The target was the ubiquitin-like protein NEDD8.

Target sequence: ILVYLKTTLTGKEIEIDIEPTDKVERIKERVEEKEGIPPQQQRLIYSGKQMNDEKTAADYKILGGSVLHLVLALRGGDGLRQ

Starting minibinder sequence: SPEEELEERGDVAEALQFILVQVMDDKITYEEIVEKGERELEKLKNKNSLAGRKAKAIIRAAKEGKSKKEMIKIFKRDLRALVAQ

All structures and binding changes here were predicted by a computational model, and none was measured.

The L20R variant's affinity for the target was estimated to be far lower than that of the starting design, the initial incumbent. L20, in the binder's first helix, had only grazed target T8, and with arginine there the model could not place the binder reliably. So faint a contact hardly explained the result, though a long, charged side chain may have been difficult to accommodate at this site.

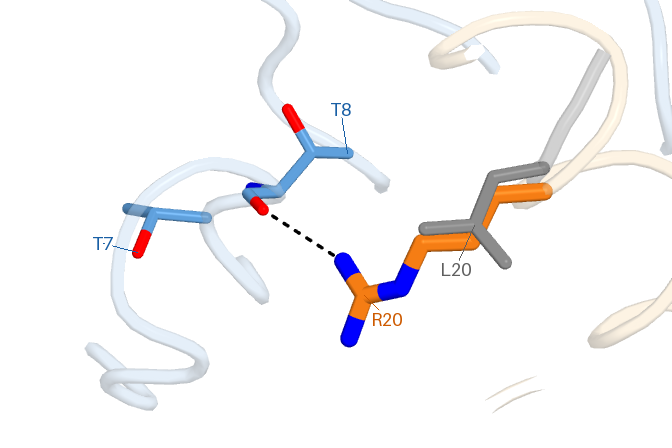
L20R beside target T7 and T8, with the old side chain in gray, the new one in orange and target residues in blue. Throughout, dashed lines are the polar contacts of just the one model drawn; a bond that most other predictions lack is treated as absent in the text.

A13P, L20I and M24Q, placed together in the incumbent, shifted predicted binding unfavorably. In the first helix, A13 and L20 had brushed target L74 and T8 respectively, while M24 had rested against target H69. The variant's binding geometry was uncertain. Proline tends to disrupt a helix and was a plausible cause, but the three effects could not be separated.

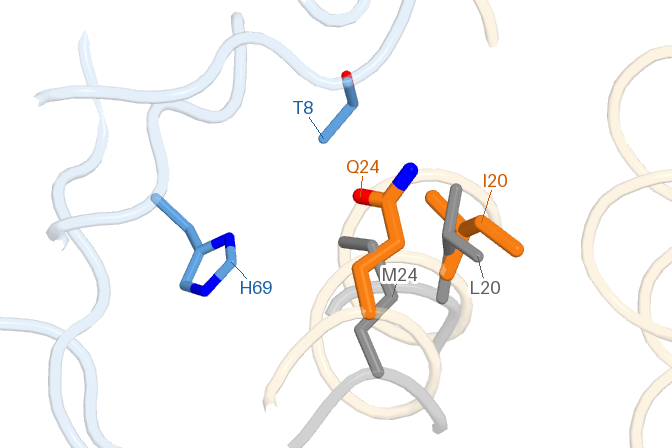
M24Q and L20I with target T8 and H69.

The V21I variant was expected to bind less tightly than the incumbent. V21 had sat against I45 and H69 on the target's sheet, and isoleucine left no dependable model of the complex. Since the mutation added just one methylene group and kept the side chain hydrophobic, the result suggested that room here was limited.

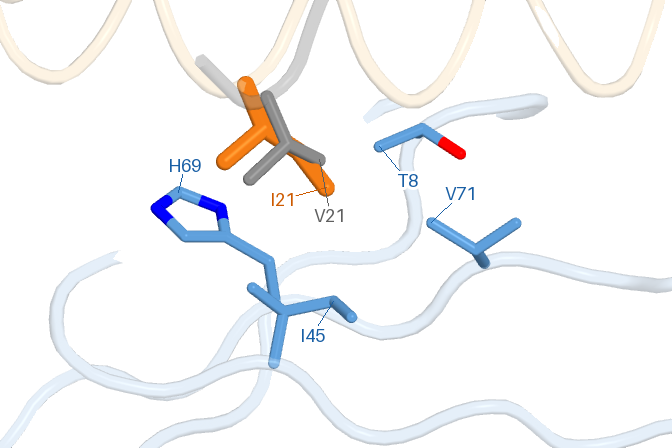
V21I with target T8, I45, H69 and V71.

For the E14M, Q17M and M24Q variant, estimated affinity was far below the incumbent's. Binder E14 had formed a salt bridge with target R43 and touched A73. Binder Q17 had hydrogen-bonded to target T8 and the L72 backbone while lying against T8, L9 and V71. Methionine could supply neither the charge nor the amide, and M24Q also altered the contact with target H69. No trustworthy complex emerged, perhaps because the polar anchors were gone.

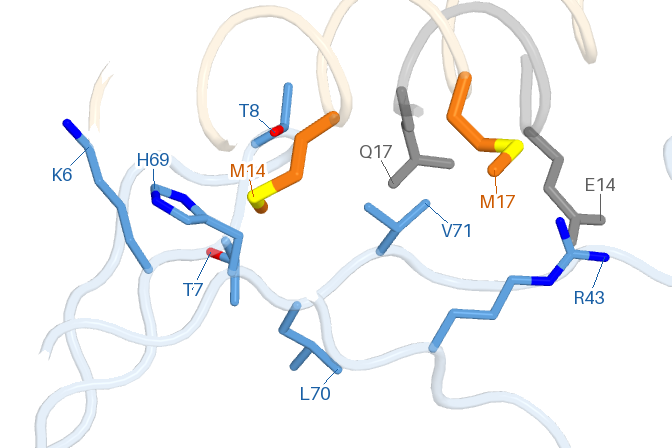
Q17M and E14M with target K6, T7, T8, R43, H69, L70 and V71.

Introducing D25Q, L79W and V83F shifted computed binding sharply for the worse. Binder D25 had hydrogen-bonded to target H69. In the fourth helix, L79 and V83 had both met target L9, with V83 also reaching L74. The variant could not be positioned with confidence. Two large aromatic side chains may have crowded L9, or the loss of aspartate may have mattered.

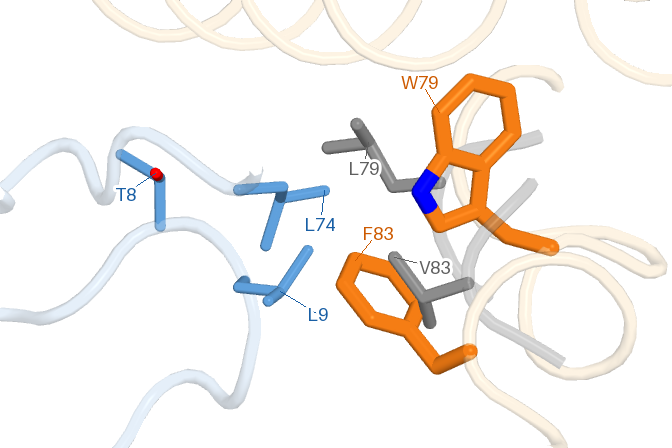
V83F and L79W, laid onto the earlier design's pose, with target T8, L9 and L74.

The G10A, L16I and M24I variant was predicted to bind more tightly than the incumbent, and replaced it. Binder G10 had scarcely reached target L74, whereas A10 nestled against both L74 and R75. Position 16 made no lasting target contact before or after, and I24 touched H69 more lightly than methionine had. Elsewhere, binder E7 gained a salt bridge to target R75, and the binder's loop residue K27 met target S47 and G48. Alanine's added methyl group and preference for helices offered a reasonable explanation, although G10A was not tested alone.

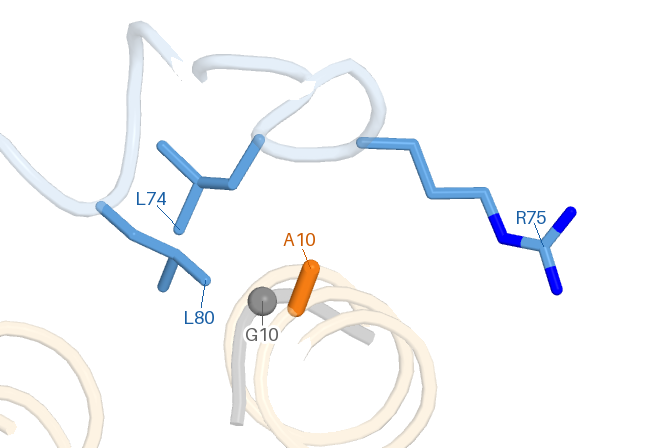
G10A with target L74, R75 and L80.

The E7R variant's affinity was estimated to be lower than the new incumbent's. Arginine still lay against target R75, but the salt bridge gave way to two positive charges close together. Binder I24 and V83 gained contact with target H69 and L74 respectively, while K27 lost G48. Charge repulsion was the likeliest reason for the decline.

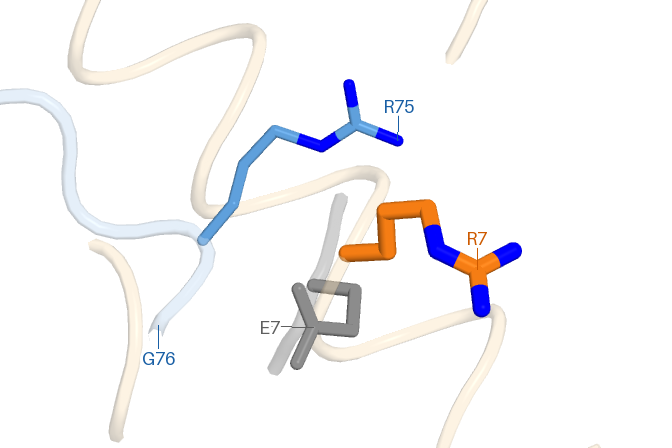
E7R with target R75 and G76.

E7R, F18I and K27Q together moved predicted binding in an unfavorable direction. This time R7 had no persistent target contact. Binder F18 had spread across target R43, I45, Q50 and V71, while the smaller I18 reached only I45 and V71. Q27 kept the lysine's contacts with target S47 and G48, and V83 picked up L74. Because E7R had been unfavorable alone, this result said little about its companions.

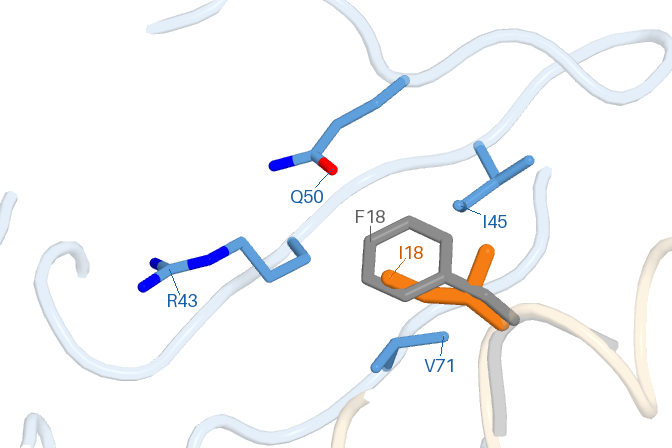
F18I with target R43, I45, Q50 and V71.

The Q17M, F18W and V83M variant was expected to bind far less tightly than the incumbent. M17 lay against target V71, L72 and L74 but lacked glutamine's hydrogen bonds to T8 and the L72 backbone. W18, despite its size, retained only target I45. M83 reached target L74 as well as L9, E14 gained a hydrogen bond to the L74 backbone, and K27 lost G48. The new contacts apparently could not offset the losses around binder positions 17 and 18.

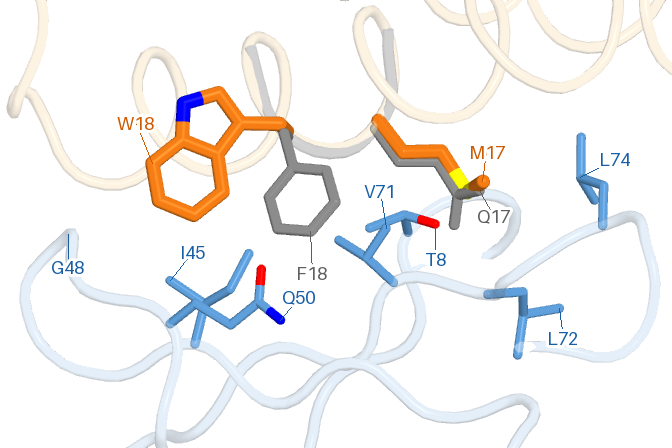
Q17M and F18W with target T8, I45, G48, Q50, V71, L72 and L74.

With F18I alone, estimated affinity was higher than the incumbent's, and the mutation was carried forward. Of phenylalanine's partners on the target, R43, I45, Q50 and V71, isoleucine kept only V71. The contacts therefore did not explain the gain, though a compact side chain may have let the helix settle more comfortably. In hindsight, F18I was unlikely to have caused the decline seen when it accompanied E7R and K27Q.

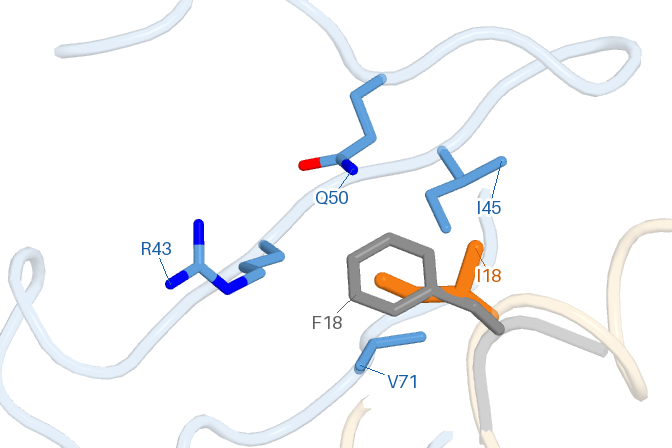
F18I with target R43, I45, Q50 and V71.

E7R, placed in the incumbent that now carried I18, shifted modelled binding unfavorably. Here E7 had both paired with target R75 and hydrogen-bonded to the G76 backbone. Arginine lost both interactions and again brought its positive charge near R75, strengthening the case for an acidic residue opposite this part of the target's tail.

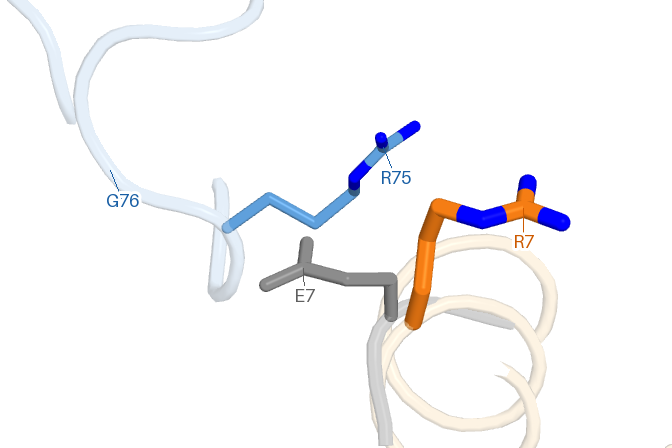
E7R with target R75 and G76.

The A10R variant was predicted to bind much more weakly than the incumbent. R10 kept alanine's contacts with target L74 and R75 and even added a hydrogen bond to the L74 backbone. However, binder E7 no longer lay snugly against R75, and I18 lost target V71. The long, positive side chain probably disturbed the seating of the helix, at a cost the new bond could not repay.

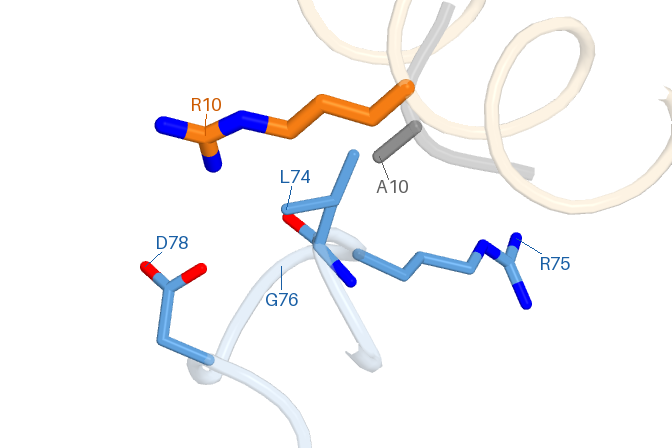
A10R with target L74, R75, G76 and D78.

The affinity of the E7Y, V21T and V83E variant was estimated to be far below the incumbent's. Tyrosine removed the charge that paired with target R75, threonine put a hydroxyl where valine had met target I45 and H69, and glutamate put a charge where V83 had skimmed target L9 and L74. The model found no convincing arrangement of the two proteins, and any of these chemical mismatches could have contributed.

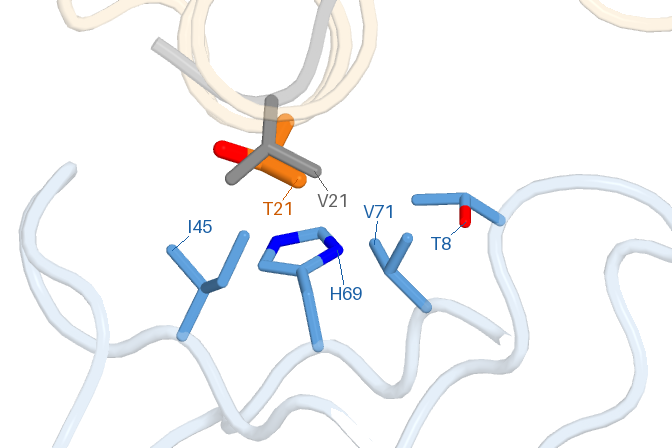
V21T with target T8, I45, H69 and V71.

A13G, E14D and Q17R together caused a large unfavorable shift in predicted binding, and left the binder's placement unresolved. Glycine, at a position just touching target L74, may have loosened the helix. Aspartate kept the charge of E14 but had less reach toward target R43. Arginine replaced the amide that had bonded to target T8 and L72 with a longer, charged group. No single cause could be assigned.

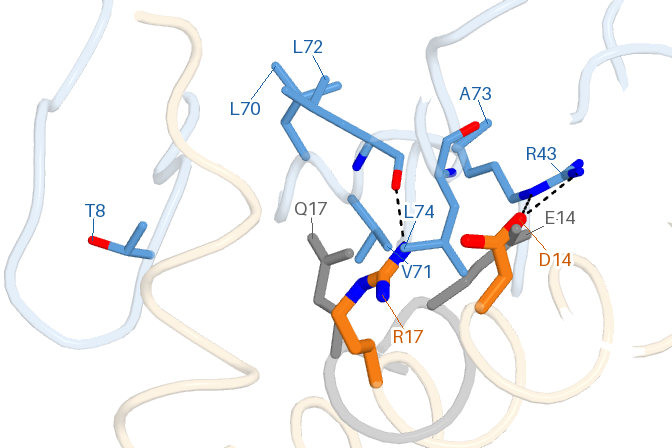
Q17R and E14D with target T8, R43, L70, V71, L72, A73 and L74.

The E7Y, A10F and Q17Y variant was expected to bind far less tightly than the incumbent. It put aromatic rings along the first helix in place of the acid facing target R75, the methyl group against L74 and R75, and the amide bonded to T8 and L72. No reliable complex was obtained. Bulk seemed a poor substitute for these closely fitted groups, though their separate effects remained unknown.

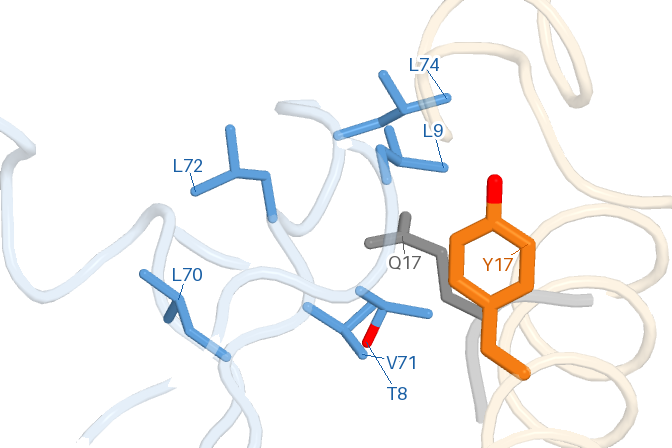
Q17Y with target T8, L9, L70, V71, L72 and L74.

The A13I, V21A and E31D variant had a higher estimated affinity than the incumbent and took its place. I13 made firm contact with target L74, which alanine had only brushed. A21 still met target I45 and H69, while position 31, in the second helix, had no regular target contact in either form. Binder I24 and V83 also settled against target H69 and L9 respectively. A smaller residue at 21 may have allowed a closer approach, in keeping with the V21I result, but the added hydrophobic surface at 13 could equally have helped.

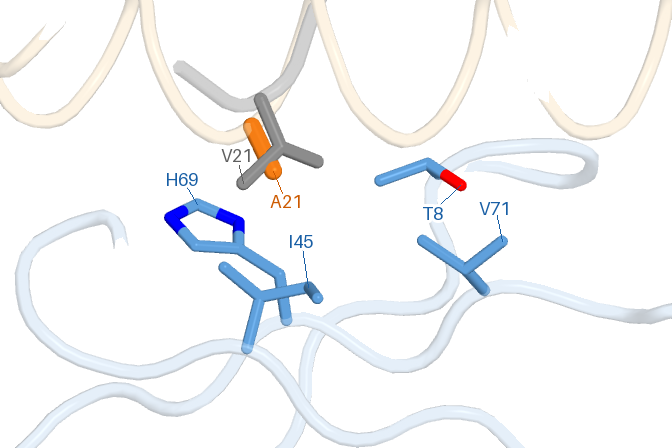
V21A with target T8, I45, H69 and V71.

Q17Y, A21Y and Q22L, placed in that incumbent, shifted computed binding strongly for the worse. Q17Y removed the amide bonded to target T8 and L72, and A21Y put a large ring where alanine had fitted against I45 and H69. Binder Q22 had touched target G48 and hydrogen-bonded to its backbone, a bond that leucine's side chain could not make. The variant had no well-defined bound position, plausibly through both crowding and lost hydrogen bonds.

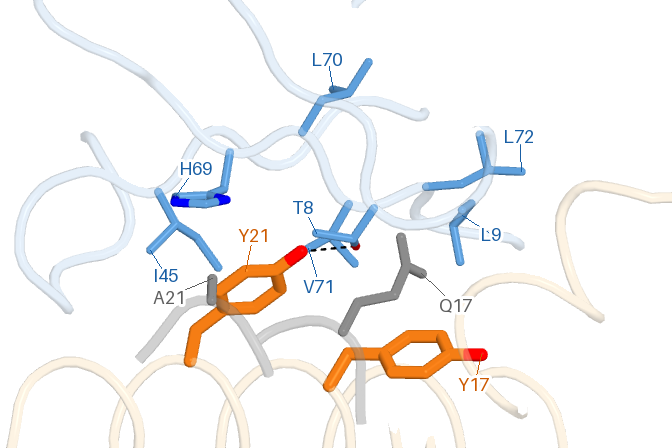
A21Y and Q17Y with target T8, L9, I45, H69, L70, V71 and L72.

The best design overall carried G10A, A13I, L16I, F18I, V21A, M24I and E31D. It was predicted to bind far better than the starting design, and its interface was modelled with confidence.

Final sequence: SPEEELEERADVIEAIQIILAQVIDDKITYDEIVEKGERELEKLKNKNSLAGRKAKAIIRAAKEGKSKKEMIKIFKRDLRALVAQ

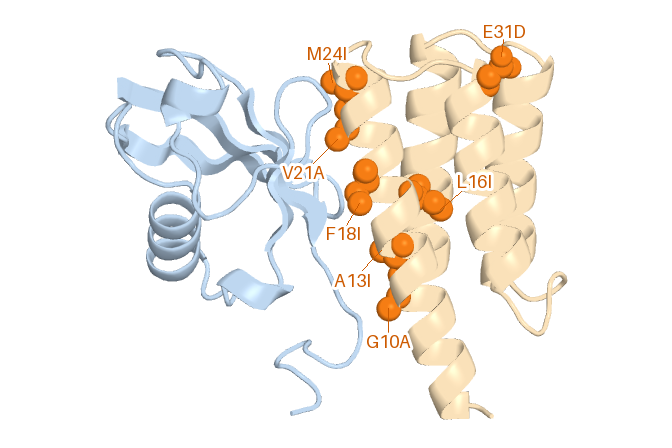
The whole final complex, with the target in pale blue, the binder in pale orange and side chains that differ from the start as orange spheres.

The predictions favored a first helix that met NEDD8's sheet and tail with compact hydrophobic side chains and well-placed polar ones. Acidic residues faced the target's arginines, with binder E7 and D11 pairing with R75 and E14 with R43. Binder Q17 bonded to target T8 and the L72 backbone, and every variant that replaced it fared far worse, although it was never changed alone. Binder Q22 and D25 added hydrogen bonds to the target's G48 backbone and H69, and K27 lay against S47 and G48.

Among the nonpolar positions, the predictions favored alanine at 10 against target L74 and R75, a small residue at 21 against I45 and H69, and isoleucine over phenylalanine at 18 against V71. Aliphatic side chains completed the interface, with binder I13 on target L74, I24 on H69, and L79 and V83 on L9. The clearest things to avoid, each shown by a single mutation, were arginine at binder positions 7, 10 or 20 and a residue larger than valine at 21. Proline or glycine at 13 and added aromatic rings along the interface were also disfavored, though only in combination with other mutations.